# A nanobody against the toxin RelE

## The starting design

The target is RelE, an addiction module toxin from candidate phyla bacteria, and the binder is a nanobody.

Target sequence: MPLDSSYSIVVDKKFHKYIEKNLPQQLKKVFDRKLGYLSENPSHPSLNTNPYNVSNKTLKYLGVDAVYEFYINRGFRCIFYVIRAKKQIILAFVGNHEDVKRRFG

Starting design: QVQLVESGGGLVQAGGSLRLSCAASGFTLSLYPTHWYRQAPGKEREWVAAISRDGGRTHYADSVKGRFTISRDNAKNTVYLQMNSLKPEDTAVYYCNVFVPNGDEPLGNYWGQGTQVTVSS

Predicted starting complex, target first:
């Protein structure tokens, strides 16, 4: 089921640290623009939001219904969680493909 | 200091109209999409409408489509919610909301204090 404008964004407490650690400075403006699209409509065509496959065990551990991603550019992604009952998107992680694979498998 | 201030609420009979305003100070509203939410007593906060930063795209909850219109006047740093054909179930406190991804303000959600709308039958 597609995400829509009714979903609000919250920020996980560690998210700022992942930005500082993993996101190159030259990508900050692109990331801000993509977050703007996400805040308007998570299904915005310019965003290319896709499910990110994780185990049901991981979903239960995180206390969320689904994990999604969007690309910041060809090399970097943002990971967010969805809680459908709250209509909530939680910004969780930013990194390159290797960072994401290490964090989520 | 970032502030969002809603105004224009009040008491109105069913079938009536109200226009809500969300005025921003301390930041430029045209940089961000803006949302309206509402919360009725004893209920969870409910999303109502959204508008893109330039006003070119609008989005509405099914319960308000065709009755409510979100708009913006970026020269006045203000977003509006025109509410027509009001029903008692529209009774709620209405809030505007902006998610700020970056800039001069901390990343996160900003909310106004809300404005009360009461629709009598």

Residues are numbered sequentially along each chain, without an antibody numbering scheme. All structures here are computed predictions, and the outcomes are calculated from their interfaces rather than measured.

The binder's CDR1 and CDR2 loops gather around target Ser39 and Glu40, while framework Trp47 rests on target Ser5 and Ser6. CDR3 reaches from the target strand carrying Ile9 and Val11 to the helix carrying Asp32 and Leu35. Each new design is built on the running best and compared with it, and every edit is to the binder.

## Around target Ser39 and Glu40

What does H35R + F99D do? Predicted binding is greatly reduced. Binder His35 hydrogen-bonds to the backbone of target Ser39, and arginine extends this to Ser5 and Tyr7. But Asp99 reaches only target Ser39, where Phe99 also covered Ile9 and Val11. The added hydrogen bonds probably cannot repay putting a charge beside that hydrophobic patch.

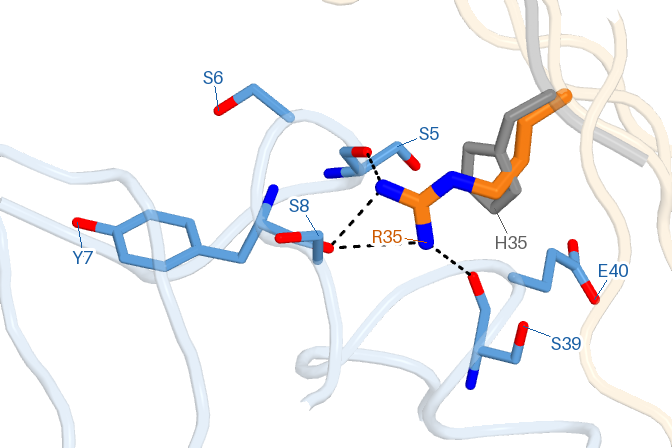
H35R near target Ser5, Tyr7 and Ser39, with the old side chain gray, the new one orange and target residues blue. These views use one predicted model apiece and draw its polar contacts as dashes; some don't hold up in repeat predictions, and the text doesn't count them.

How does S52R + F99I fare? It is predicted to be very harmful, and no reliable pose emerges. Binder Ser52 only grazed target Glu40, while Phe99 lay against Ile9, Val11 and Ser39. Arginine may crowd the first site, or isoleucine may underfill the second.

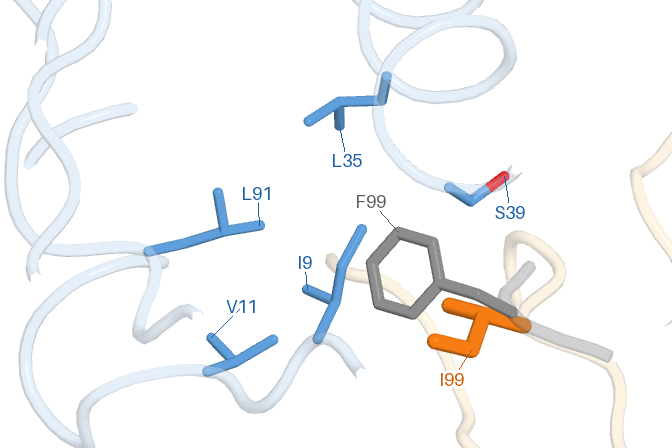
F99I laid onto the earlier pose, near target Ile9, Val11 and Ser39.

What follows from P33A + H35L + R57P? The modelled interaction gets much weaker, with no dependable placement of the binder. Leucine cannot make binder His35's hydrogen bond, proline cannot form Arg57's salt bridge to target Glu40, and alanine offers Glu40 less surface than Pro33. Any of these could matter.

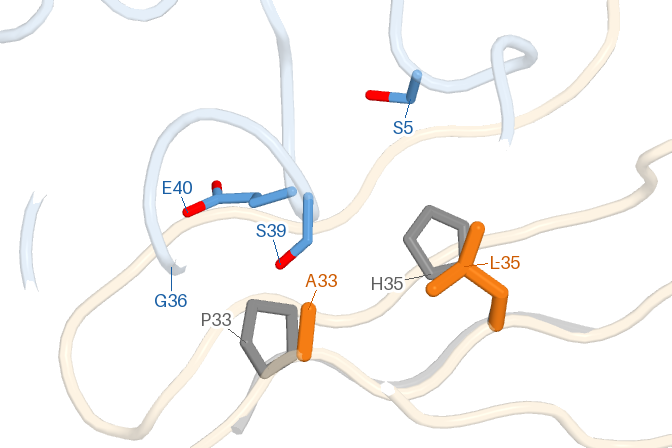
P33A + H35L laid onto the earlier pose, near target Ser39 and Glu40.

## The CDR3 loop and the CDR2 edge

What is the effect of T34V + D104G? It is predicted to be helpful, and this design becomes the running best. Neither position touches the target steadily, before or after. Nearby, binder Asn102 gives up a hydrogen bond and packing with target Asp32, while the Gly103 backbone gains a hydrogen bond to it. Glycine may let the loop resettle, but the edits' shares cannot be separated.

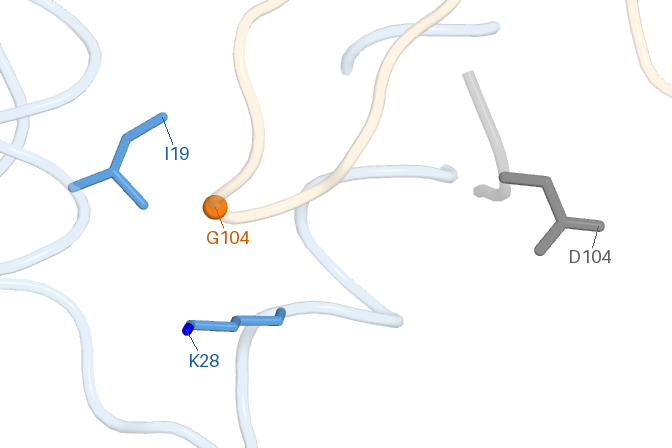
D104G near target Ile19 and Lys28, with the old binder laid onto the new pose.

What happens with S52V + G104F? Predicted binding falls sharply. Binder Val52 only brushes target Ser5 and Glu40, and Phe104 finds no steady partner. The pose shifts, costing binder His35 and Trp47 their hydrogen bonds to the target backbone. The edited residues' own contacts do not explain the move.

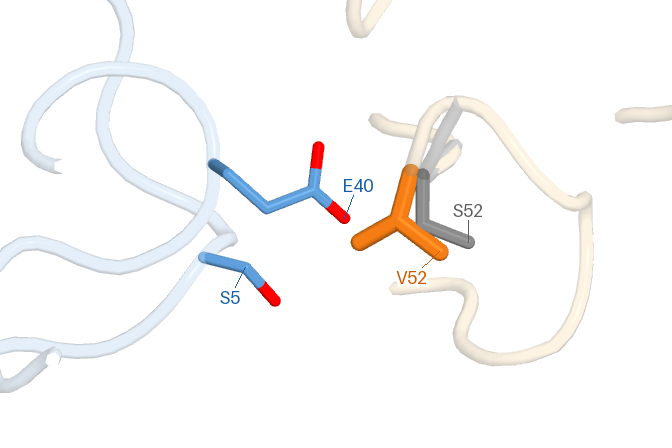
S52V near target Ser5 and Glu40, with the old binder laid onto the new pose.

How does F99I + L107V compare? It is predicted to be strongly deleterious. Binder Ile99 keeps target Ile9 and Ser39 but loses Val11. Val107 still meets target Val11, but trades Phe15 for Leu35. Both replacements are hydrophobic yet smaller, which suggests that reach and shape matter here.

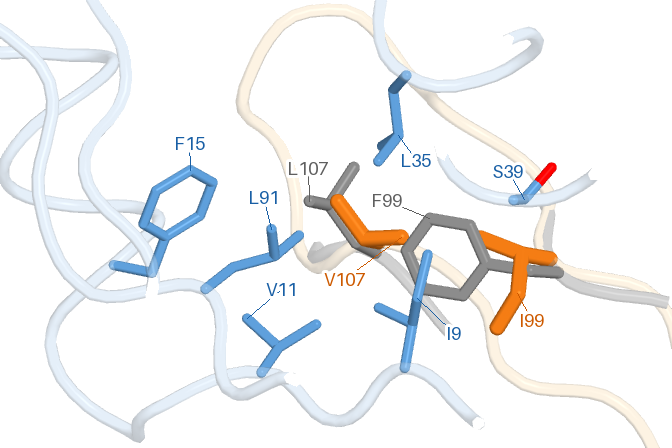
F99I + L107V near target Ile9, Val11, Phe15 and Leu35.

What comes of S52Y + R53K? It is predicted to weaken binding greatly, and the pose is uncertain. Binder Arg53 only skimmed target Arg33 and Tyr37, and lysine preserves its charge. The bulky tyrosine beside target Glu40 is therefore the likelier cause, though this is not isolated.

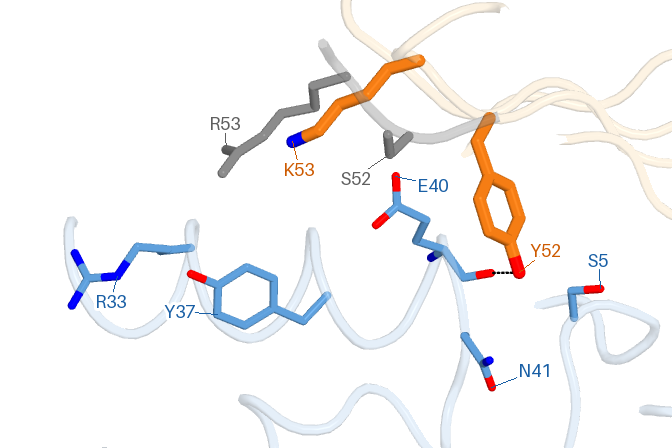
S52Y + R53K near target Arg33, Tyr37 and Glu40.

What does P33M + R53F + N109R bring? The modelled interaction becomes far weaker, without a trustworthy pose. The edits replace binder Pro33 against target Glu40, the peripheral Arg53, and Asn109, which hydrogen-bonds to the backbone of target Ile9. Long side chains may fit poorly where the compact proline and asparagine sat.

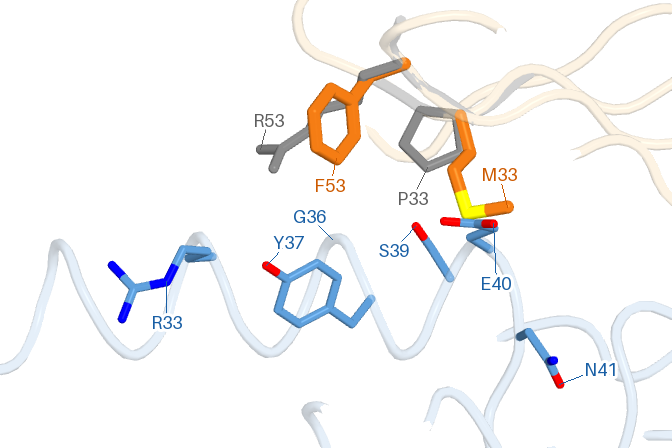
P33M + R53F laid onto the earlier pose, near target Arg33, Tyr37 and Glu40.

Where does G103P + N109A lead? Predicted binding is much reduced, and the binder cannot be placed with confidence. Proline lacks the backbone NH that Gly103 presumably donates to target Asp32, and alanine has no polar group for the backbone of target Ile9. Both ends of the CDR3 contact may therefore loosen.

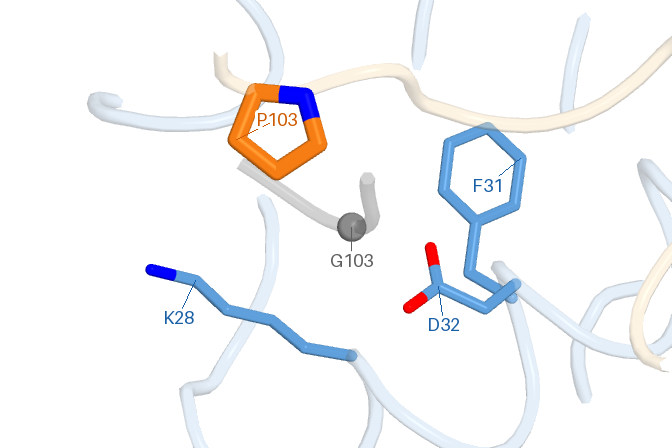
G103P laid onto the earlier pose, near target Lys28, Phe31 and Asp32.

How does S52T + R57Y turn out? It is predicted to be very harmful. Binder Thr52 now rests against target Glu40, but Arg57's salt bridge to Glu40 and hydrogen bond to His44 are gone, and Tyr57 merely grazes Ser5. The pose shifts, and binder His35 and Trp47 lose their hydrogen bonds. The charge pair may help hold the nanobody in position.

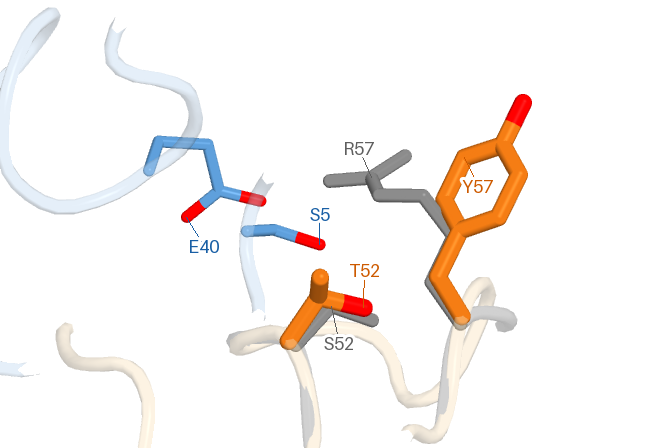
S52T + R57Y near target Ser5 and Glu40, with the old binder laid onto the new pose.

## Along the target's strand and helices

What changes with N102I + L107M? Predicted binding is improved, making this the running best. Binder Asn102 by now holds target Asp32 through its backbone, a bond that isoleucine keeps while adding contact with Ile19 and Phe31. Met107 retains leucine's contacts with target Val11 and Phe15 and also reaches His16. Fuller nonpolar packing plausibly explains the pair's gain.

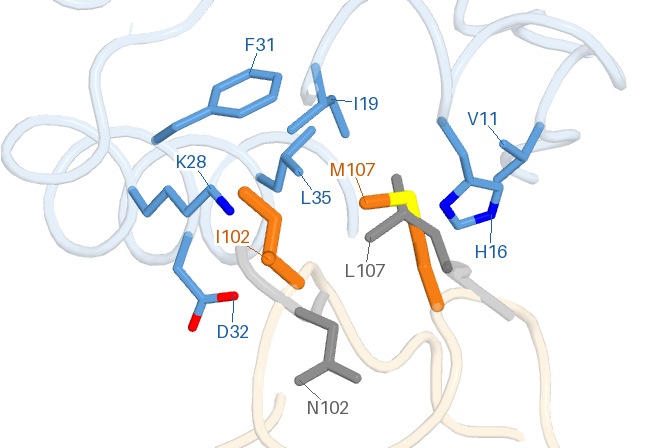
N102I + L107M near target Val11, His16, Ile19, Phe31 and Asp32.

What results from P33S + F99K + N109S? The modelled interaction gets much weaker. Binder Ser33 still meets target Glu40, but Lys99 abandons Ile9, Val11 and Ser39 for a hydrogen bond to the Tyr7 backbone. Ser109 loses its hold on target Ile9, and binder Ile102 its bond to Asp32. As with aspartate, a charge at position 99 seems unsuited to the patch.

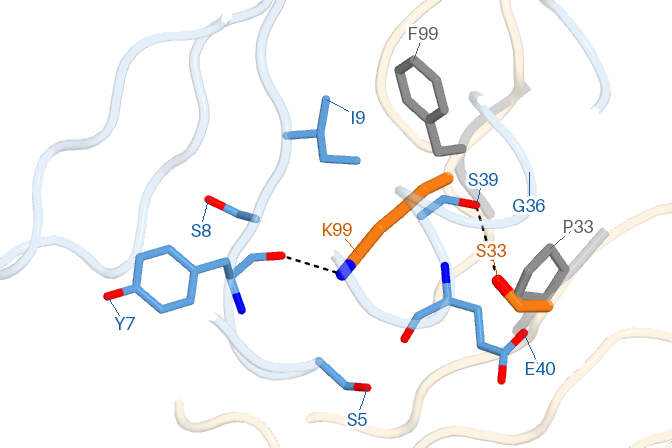
F99K + P33S near target Tyr7, Ile9, Ser39 and Glu40.

What about R53Y + N109E? It is predicted to be deleterious. Binder position 53 has no steady contact either way. Glu109 only skims target Ser8, Ile9 and Val10, losing asparagine's hydrogen bond to the backbone. A carboxylate cannot donate such a bond, which may outweigh binder Phe99's new contact with target Leu91.

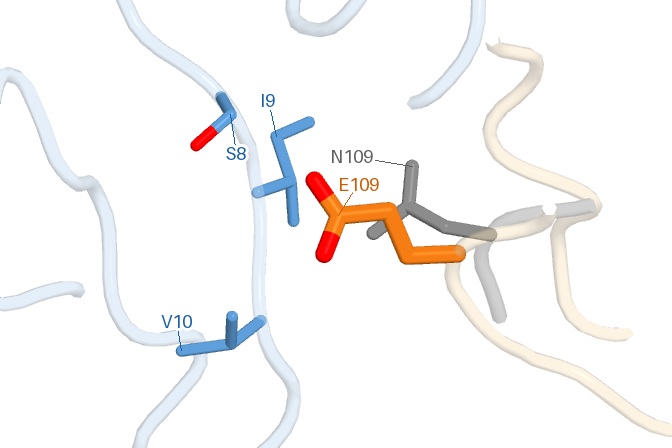
N109E beside target Ser8, Ile9 and Val10.

How does P33L + P101N perform? It is predicted to weaken binding severely, and no convincing pose is found. Binder Pro33 sat against target Glu40, and Pro101 against Asp32 and Leu35. Proline also restricts the backbone, so both loops may lose shape as well as fit.

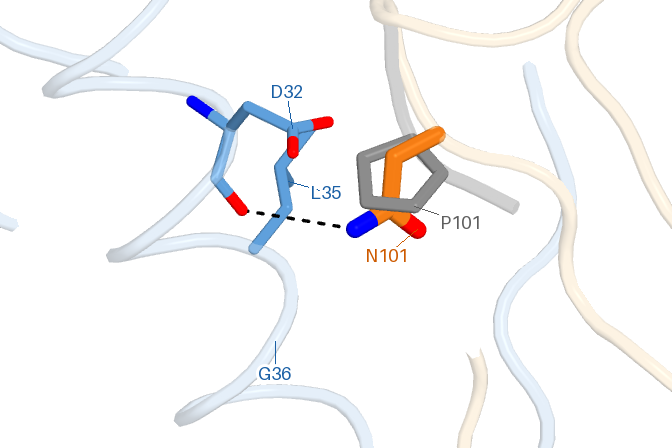
P101N near target Asp32, Leu35 and Gly36.

What does S52T + F99A produce? Predicted binding drops steeply, leaving the pose in doubt. Threonine adds a little bulk near target Glu40, while alanine removes the ring that covered Ile9 and Val11. An unfilled hydrophobic patch is a reasonable explanation, but threonine has appeared in a poor design before and cannot be cleared.

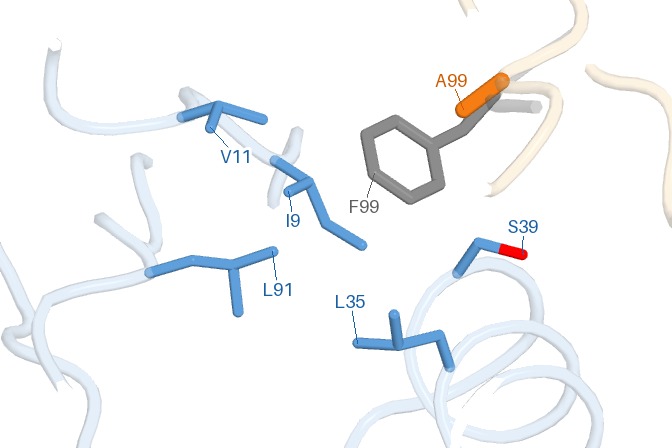
F99A laid onto the earlier pose, near target Ile9, Val11 and Leu91.

## Beside target Asp32

What is the outcome of P33E + P101D? It is predicted to be highly deleterious, with no reliable pose. The binder's prolines lay against target Glu40 and Asp32, so each edit places an acid near an acid. Repulsion could add to the cost of losing the rings.

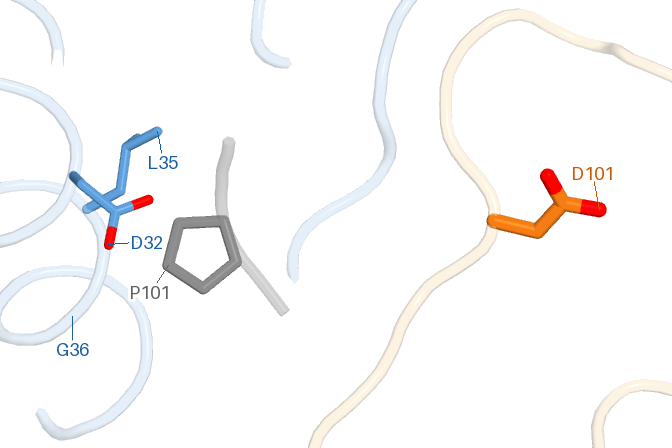
P101D laid onto the earlier pose, near target Asp32 and Leu35.

How does S52G + P101L do? The modelled interaction gets weaker. Binder Gly52, like serine, hardly meets target Glu40, and Leu101 keeps Leu35 but loses Asp32. Elsewhere, binder Arg57 loses its salt bridge and Met107 its contact with target Phe15. Even a nonpolar replacement may not reproduce proline's fit.

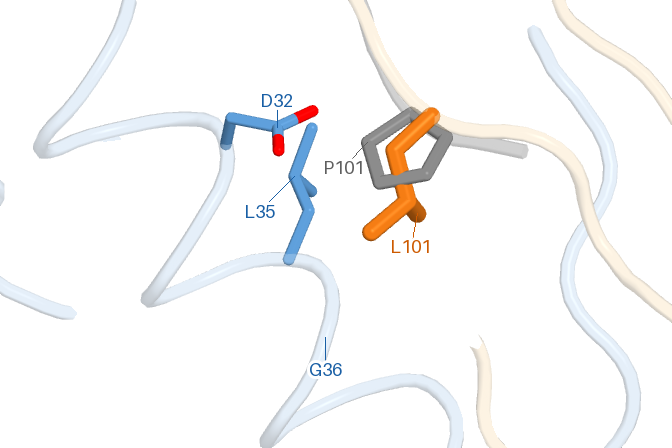
P101L near target Asp32, Leu35 and Gly36.

What does D54S + G103I + E105I do? It is predicted to be beneficial and becomes the running best. Binder Ile103 keeps glycine's backbone hydrogen bond to target Asp32 and adds packing against Lys28, Lys29 and Asp32, probably along their carbon chains. Binder Phe99 also gains target Leu91. Positions 54 and 105 make no steady contact before or after, but removing their negative charges could contribute, so Ile103 cannot take sole credit.

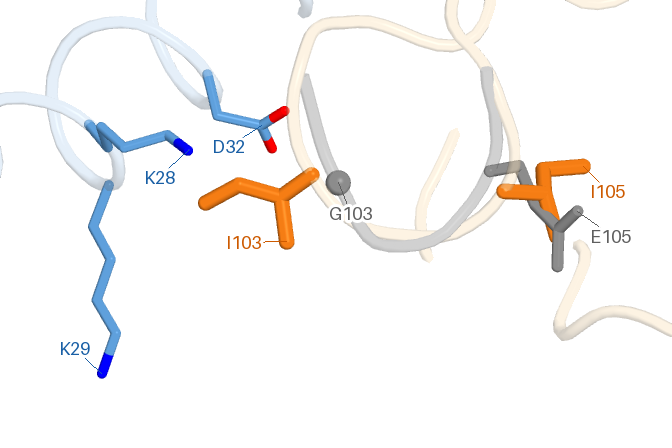
G103I + E105I near target Lys28, Lys29 and Asp32.

## What this target wants

The best design overall carries T34V + D54S + N102I + G103I + D104G + E105I + L107M. Its predicted binding is greatly improved over the start, and its interface is modelled with confidence.

Final design: QVQLVESGGGLVQAGGSLRLSCAASGFTLSLYPVHWYRQAPGKEREWVAAISRSGGRTHYADSVKGRFTISRDNAKNTVYLQMNSLKPEDTAVYYCNVFVPIIGIPMGNYWGQGTQVTVSS

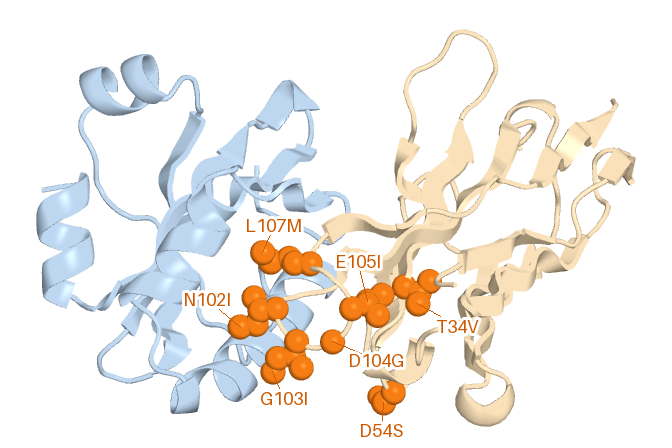
The final complex, with the target pale blue, the binder pale orange and side chains that differ from the start as orange spheres.

Because edits always came in groups, the preference at any one position is an inference.

Along the target's strand, the predictions favor a large aromatic residue, binder Phe99, over Ile9, Val11 and Leu91. They also favor a long nonpolar Met107 against target Val11, Phe15 and His16, and the amide of Asn109 facing the Ile9 backbone.

Around target Asp32, they favor binder Pro101 followed by hydrophobic Ile102 and Ile103, which pack against the helix while their backbones hydrogen-bond to Asp32. Glycine at binder position 104 may help the loop adopt this shape.

Around target Ser5, Ser39 and Glu40, they favor keeping the binder's compact Pro33, small Ser52 and positive Arg57, along with the hydrogen bonds of His35, Trp47 and His59.

On the binder, the predictions argue against smaller or charged residues at 99, added bulk at 52, proline at 103, and replacing Pro33 or Pro101, particularly with acids that would face the target's own.